Client: My target is a ganglioside GM2 activator-like protein from Scyliorhinus: MVLPLSITLLVIHLFHQIRTSNSLSWNVCNDNDSPIILNNFSIQPDPIKIPGTISIACSFYVNKSISLPKVEVAVQKKFLFWWKLPCINPKCTYDLCELLHLESSCVLNPGYLNFPQTTFDIPQSPLLSFWTAGEYNAKVHLKSNEVNVGCFDFYFNVET

The starting design is a 64-residue minibinder: EASRRVRFKFEKDDDGDWTLKATVTRDGKKTRTYTEPDLDSDDLGLNAFVLIAFIAVFAQAIDS

Co-folded model of the target and the binder:
Amino acid sequence: MVLPLSITLLVIHLFHQIRTSNSLSWNVCNDNDSPIILNNFSIQPDPIKIPGTISIACSFYVNKSISLPKVEVAVQKKFLFWWKLPCINPKCTYDLCELLHLESSCVLNPGYLNFPQTTFDIPQSPLLSFWTAGEYNAKVHLKSNEVNVGCFDFYFNVET
Amino acid sequence: EASRRVRFKFEKDDDGDWTLKATVTRDGKKTRTYTEPDLDSDDLGLNAFVLIAFIAVFAQAIDS
Repeated sequence: MVLPLSITLLVIHLFHQIRTSNSLSWNVCNDNDSPIILNNFSIQPDPIKIPGTISIACSFYVNKSISLPKVEVAVQKKFLFWWKLPCINPKCTYDLCELLHLESSCVLNPGYLNFPQTTFDIPQSPLLSFWTAGEYNAKVHLKSNEVNVGCFDFYFNVET
Repeated sequence: EASRRVRFKFEKDDDGDWTLKATVTRDGKKTRTYTEPDLDSDDLGLNAFVLIAFIAVFAQAIDS
């Protein structure tokens, strides 16, 4: 009986940690020297409800002038283990300069970039609803001329 | 300040394939439209939303 109490408290603590990590979390990936660093990120509601309306606000710090990067995104969903979701294009990569139709110079200047709250209206997906609700991970790489200039890792939950 | 909204819509094209349209508005005025053609009918929804969310965030830096 002496050991069951301490084991019980450890199990409760571990279980509580698992449950409390169900919310949005984010970090800068394993790249100390990246010129683009995610400073703040918020999303409401948490968990995200789809279909529905979500609001996102964020800020970045840019430590030097860099060409506007390509955005590479990999989204994974957890069933038993993490499964990579399919991409729209071969590398899940978008060129921001081309998509924004910029002519002469696609440059991020140094300093803080604060993005005010933006609202997203997300409709019912043609996917089955049990495939929509769950735990998700999004890894975002920013690449300029094939060099990693930013890396962000997001964990979030979706409900229907 | 200026409010920015992104509305997503799934549409079928003439071949029966799903497309994803994103309309970006600022203070109610359309500023950009993005269309991803030929979506696979599988789990594409969240990849597209994450990608377009990042596009919209960086577009604010360029459009300001």

What is the site like?

Consultant: The binder's helix lies in a hydrophobic pocket lined by target Phe60, Val71, Val75, Phe115 and Phe120, while its first strand pairs with the backbone of target Thr119 and Asp121. All structures and outcomes here are computed, with no experimental confirmation.

Client: What does the first trial, R4Y+Y34L+Q60L, do to the interaction?

Consultant: Nothing notable; the predicted interaction holds. Tyr4 adds contact with target Pro116, but positions 34 and 60 lose hydrogen bonds to target Tyr94 and Thr118, so the effects may cancel. The starting design remains the template, the best so far, on which the next trial builds.

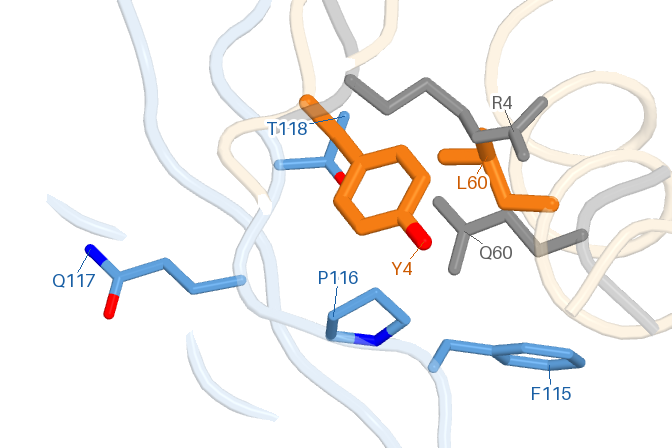
R4Y+Q60L near target Phe115, Pro116 and Thr118, with old side chains gray, new ones orange and target residues blue. Here and below, any dashes link polar atoms that lie close in one sampled model; the text goes by what most predictions agree on, which may be fewer bonds.

Client: How do you rate R4Y+D43Q?

Consultant: Most likely beneficial, by the prediction, and it becomes the template. Tyr4 again meets target Pro116, while Gln43, in the loop before the helix, hydrogen-bonds to the backbone of target Cys87. An amide can donate a hydrogen bond where aspartate cannot, which may help, though neither mutation is tested alone.

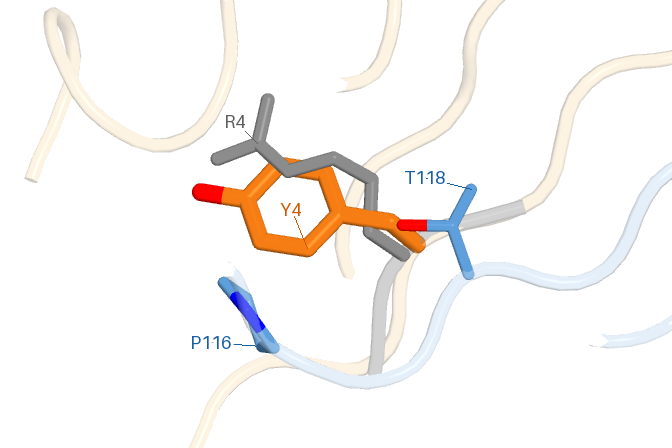
R4Y beside target Pro116 and Thr118.

Client: Is E36L+A56V+Q60I a gain-of-affinity change?

Consultant: Yes, predicted affinity improves, and all three join the template. On the helix, Ile60 trades a hydrogen bond with target Thr118 for packing against target Phe115 and Pro116, and Val56 grazes target Phe115 and Phe120. Leu36 gives up glutamate's bond to target Tyr94. Covering nonpolar surface plausibly outweighs those losses.

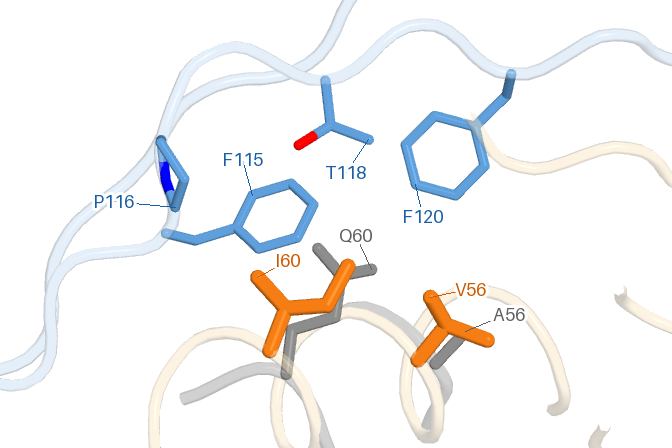
Q60I+A56V near target Phe115, Pro116, Thr118 and Phe120.

Client: Is S41I+A53V+V56S expected to enhance or reduce affinity?

Consultant: It is expected to reduce it, so the template stays. Ile41 and Val53 rest more fully on target Leu127 and Phe120, but Ser56 puts a hydroxyl against that same ring, and binder Gln43 loses its bonds to the target backbone. Either could offset the added packing.

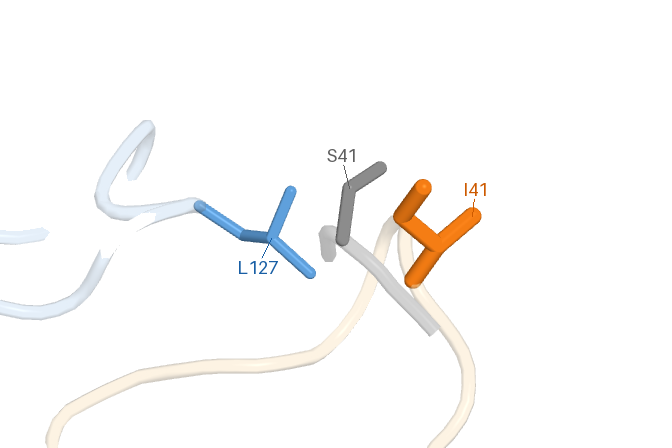
S41I beside target Leu127.

Client: What does L44K+I55L+V57L do to the interaction?

Consultant: It loosens the modelled interaction. Leu44 lies against target Pro126 and Leu127, its backbone bonded to target Ser125; lysine abandons these for target Pro86 and Cys87. Binder Gln43 loses its hydrogen bonds too. Both new leucines find hydrophobic partners, so the disturbed loop is a plausible cause.

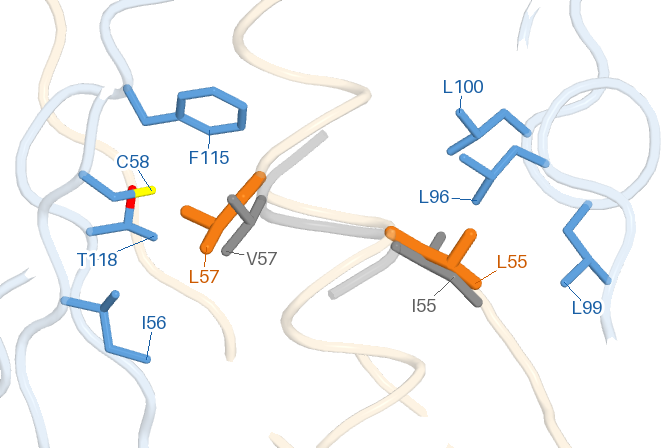
V57L+I55L near target Leu96, Leu99, Leu100 and Phe115.

Client: How would you rate A48L+V50T?

Consultant: Very harmful to predicted binding. Leu48 presses on target Ile88, which alanine only brushes, and Thr50 keeps target Val75 while exchanging target Ala138 for Val73. Crowding at 48 or burying a hydroxyl could cost something, but the contacts don't explain so large a drop.

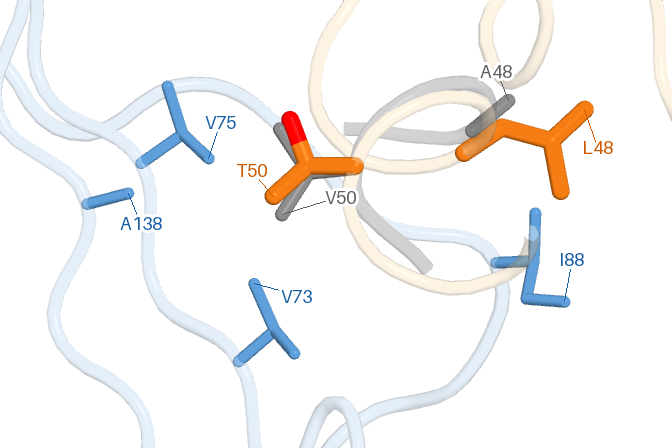
V50T+A48L near target Val73, Val75, Ile88 and Ala138.

Client: Does Y34L+V50T+F54L gain affinity?

Consultant: Yes, computed affinity improves, making this the template. Leu34 only skims the target, and Thr50 stays on target Val75. In the pocket, Leu54 keeps target Val71 and Val140, while binder Phe58 takes over target Leu142 and binder Leu46 reaches target Val158. A smaller residue at 54 may let the helix settle better. Since Thr50 is tolerated here, suspicion for the previous trial shifts toward A48L.

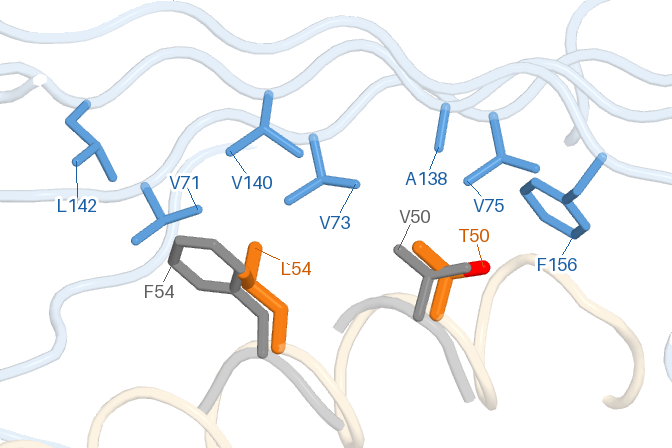
F54L+V50T among target Val71, Val75, Val140 and Leu142.

Client: Should L36A+G45M+L46G enhance or reduce affinity?

Consultant: A reduction is expected. Leu46, at the start of the helix, nestles among target Ile50, Tyr136, Phe156 and Val158. Glycine vacates that cluster and may destabilize the helix. Met45 gains target Leu127, apparently without compensating, and Ala36 hardly reaches the target.

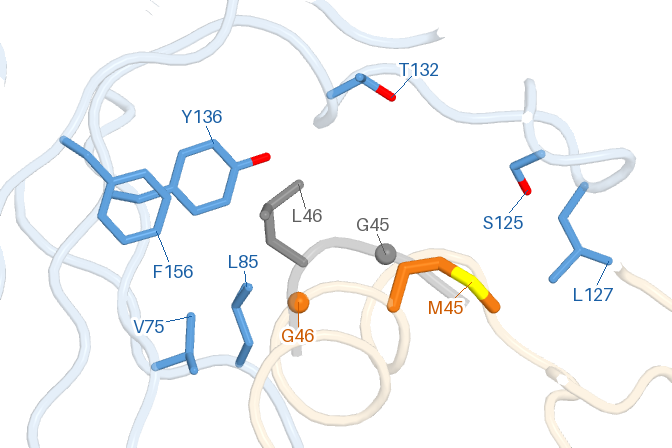
L46G+G45M near target Val75, Leu127, Tyr136 and Phe156.

Client: What happens to the interaction with S41I+V57A+S64N?

Consultant: It is predicted to loosen greatly. Ala57 falls short of target Phe60, and Asn64 loses the terminal serine's hydrogen bond to the backbone of target Asn114. Both losses may matter more than Ile41's added contact with target Leu127.

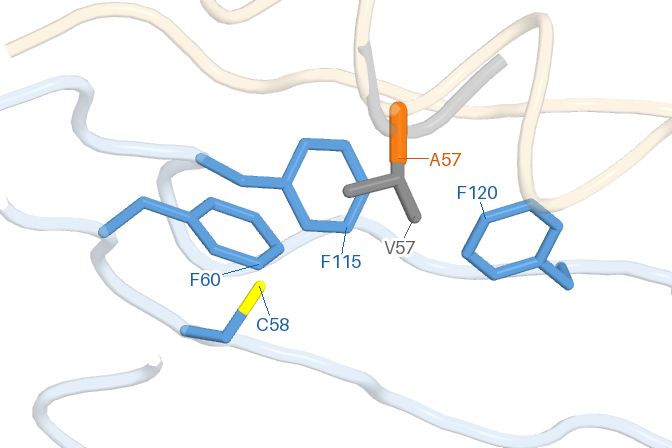
V57A near target Cys58, Phe60, Phe115 and Phe120.

Client: What is your rating of L46G+I60L?

Consultant: Most likely very harmful, as modelled. Gly46 again leaves the cluster around target Tyr136 and Phe156 unfilled, and Leu60 keeps target Phe115 but loses target Pro116. A repeated setback with L46G suggests Leu46 is an anchor, although other mutations accompany it each time.

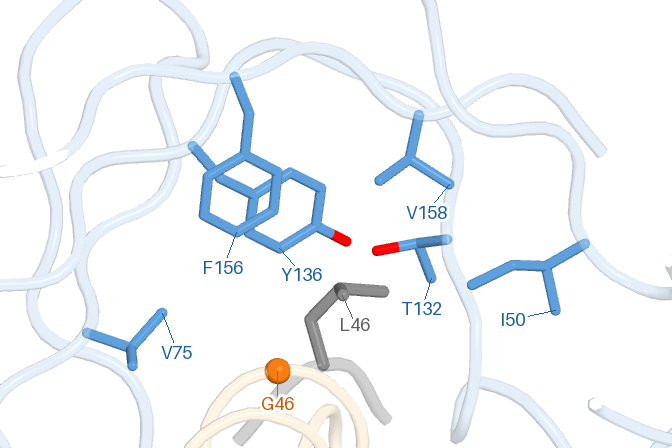
L46G among target Ile50, Tyr136, Phe156 and Val158.

Client: Is S3T+K9Q+Q43E a gain for affinity?

Consultant: No, it sharply reduces predicted affinity. Positions 3 and 9 have little contact to lose. Glu43, however, drops the bond to the backbone of target Cys87, and neighboring binder Leu44 lets go of target Ser125 and Pro126. Like the original aspartate, glutamate is charged and lacks a side-chain donor, which suggests this spot prefers a neutral amide.

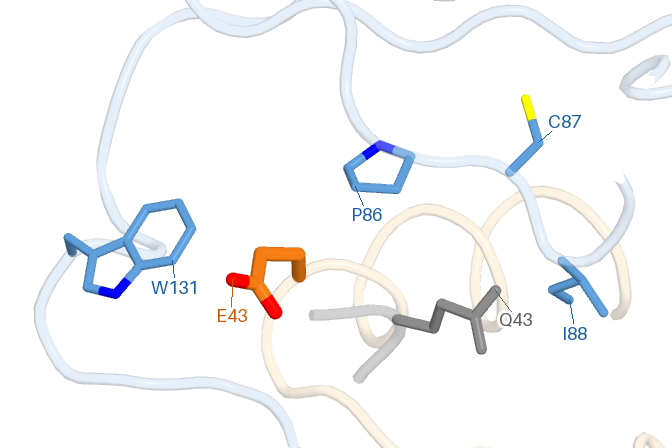
Q43E near target Pro86, Cys87 and Ile88.

Client: Do you expect R7Y+R32M+F49W to be enhancing or reducing?

Consultant: It is expected to be reducing. Trp49 reaches target Trp131 but leaves target Ile50 and Pro123, perhaps because the larger ring sits differently. Met32 cannot make arginine's hydrogen bond to the backbone of target Leu100. Tyr7 leans on target Asp121, apparently too little to compensate.

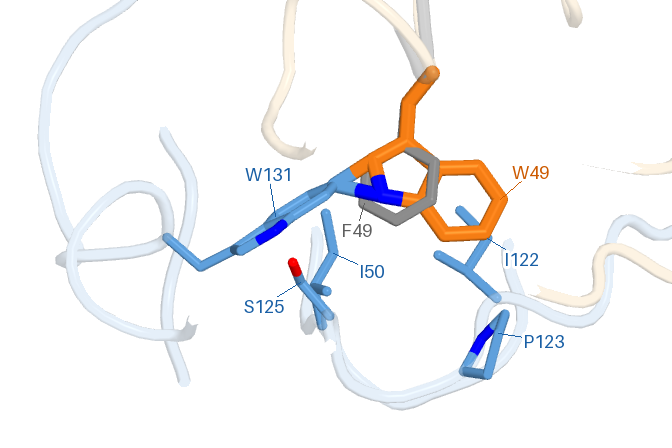
F49W near target Ile50, Ile122, Pro123 and Trp131.

Client: How does V56S+V57A+F58V affect the interaction?

Consultant: It loosens it in the prediction. Phe58 spans target Phe60, Leu96, Leu113 and Leu142, whereas valine meets only target Leu100. Ala57 loses target Phe60, and Ser56 merely grazes target Phe120. Shrinking these adjacent side chains probably underfills the pocket.

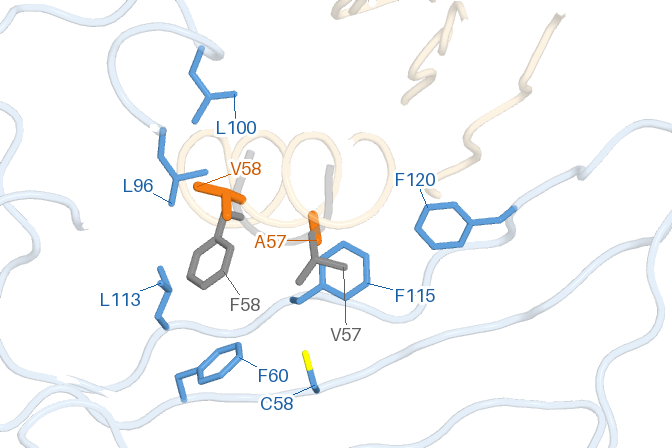
F58V+V57A among target Phe60, Leu96, Leu113 and Phe115.

Client: How does N47L+I55T+A61T rate?

Consultant: It is predicted to be very harmful. Leu47 finds target Val75 and Cys87 but forfeits asparagine's hydrogen bond to the backbone of target Pro86. Thr55 and Thr61 bring hydroxyls into greasy surroundings and lose target Leu99 and Phe115, respectively. Polarity may be mismatched in both directions.

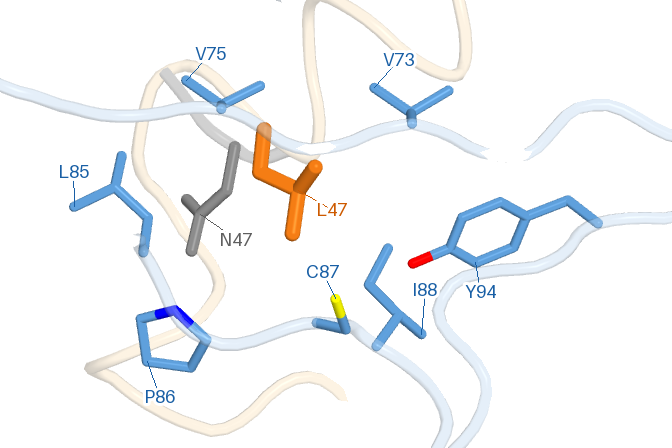
N47L near target Val75, Leu85, Pro86 and Cys87.

Client: Does F10Y+L34F+F49L raise affinity?

Consultant: No, predicted affinity is about unchanged, and the template stays. Tyr10 keeps phenylalanine's contacts with target Pro123, Ser125 and Pro126. Phe34 settles on target Leu100, while Leu49 retains only target Ile122, so gains and losses may balance.

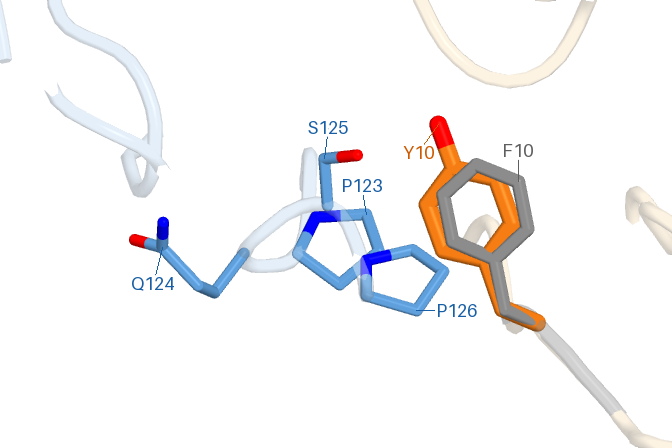
F10Y beside target Pro123, Ser125 and Pro126.

Client: Would A59I+S64N enhance affinity or reduce it?

Consultant: It is expected to reduce it greatly. Ile59 adds bulk against target Leu100 without finding new partners, and binder Arg32 loses its bond there. Asn64 again lacks serine's bond to target Asn114. Both trials containing S64N fare very poorly, though neither isolates it.

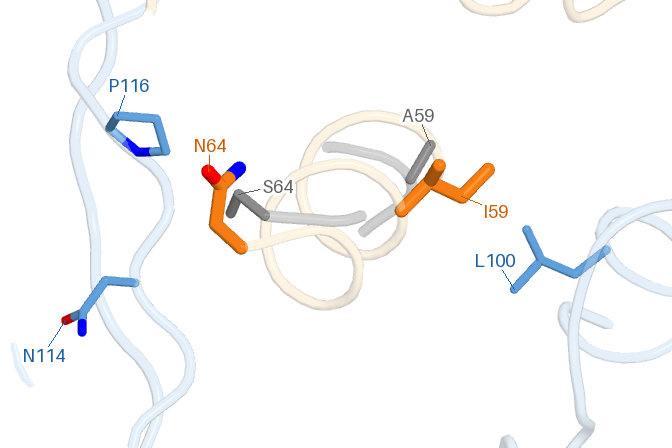
S64N+A59I near target Leu100, Asn114 and Pro116.

Client: What does L54H+I55V+V57I do to the interaction?

Consultant: It loosens the computed interaction severely. His54 loses target Val71 and places a polar ring in the hydrophobic pocket, a likely penalty that neither leucine nor phenylalanine pays. Val55 and Ile57 keep their predecessors' partners, though their altered shapes could also contribute.

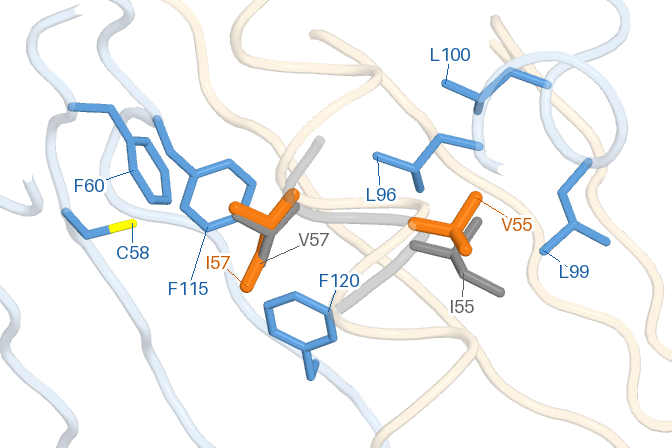
V57I+I55V near target Phe60, Leu96, Leu99 and Phe115.

Client: Which design is best overall?

Consultant: The template from the seventh trial, carrying R4Y+Y34L+E36L+D43Q+V50T+F54L+A56V+Q60I. It is predicted to bind far better than the start, with a confidently modelled interface: EASYRVRFKFEKDDDGDWTLKATVTRDGKKTRTLTLPDLDSDQLGLNAFTLIALIVVFAIAIDS

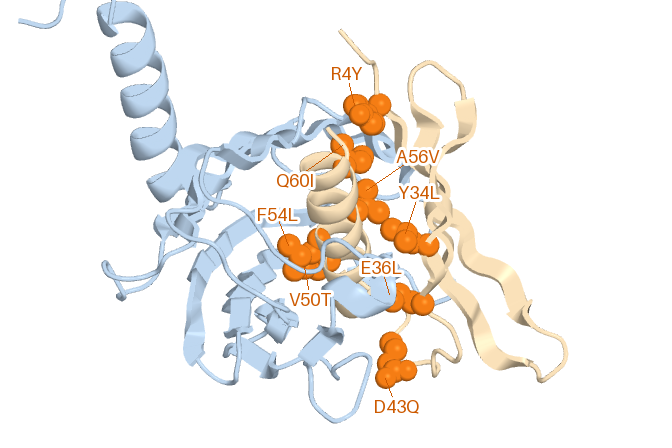
The final complex, with the target pale blue, the binder pale orange and side chains that differ from the start as orange spheres.

Client: So what does this target want from a binder?

Consultant: The predictions favor a helix whose nonpolar side chains are sized to the pocket: Leu46 against target Tyr136 and Phe156, Leu54 against target Val71 and Val140, Val57 and Phe58 around target Phe60, and Val56 and Ile60 over target Phe120 and Phe115. Alongside, the first strand pairs with target Thr119 and Asp121 and lays Phe8 and Phe10 against target Pro123.

They also favor polar side chains where the target's backbone is available, with binder Arg32, Gln43, Asn47 and Ser64 bonding to target Leu100, Cys87, Pro86 and Asn114, respectively.

Because the mutations come in groups, single positions remain inferences. Still, the predictions argue against shrinking binder positions 46, 57 or 58, putting polar groups at 54 to 56, adding bulk at 48 or 59, placing charges at 43 or 44, or surrendering the hydrogen bonds at 47 and 64.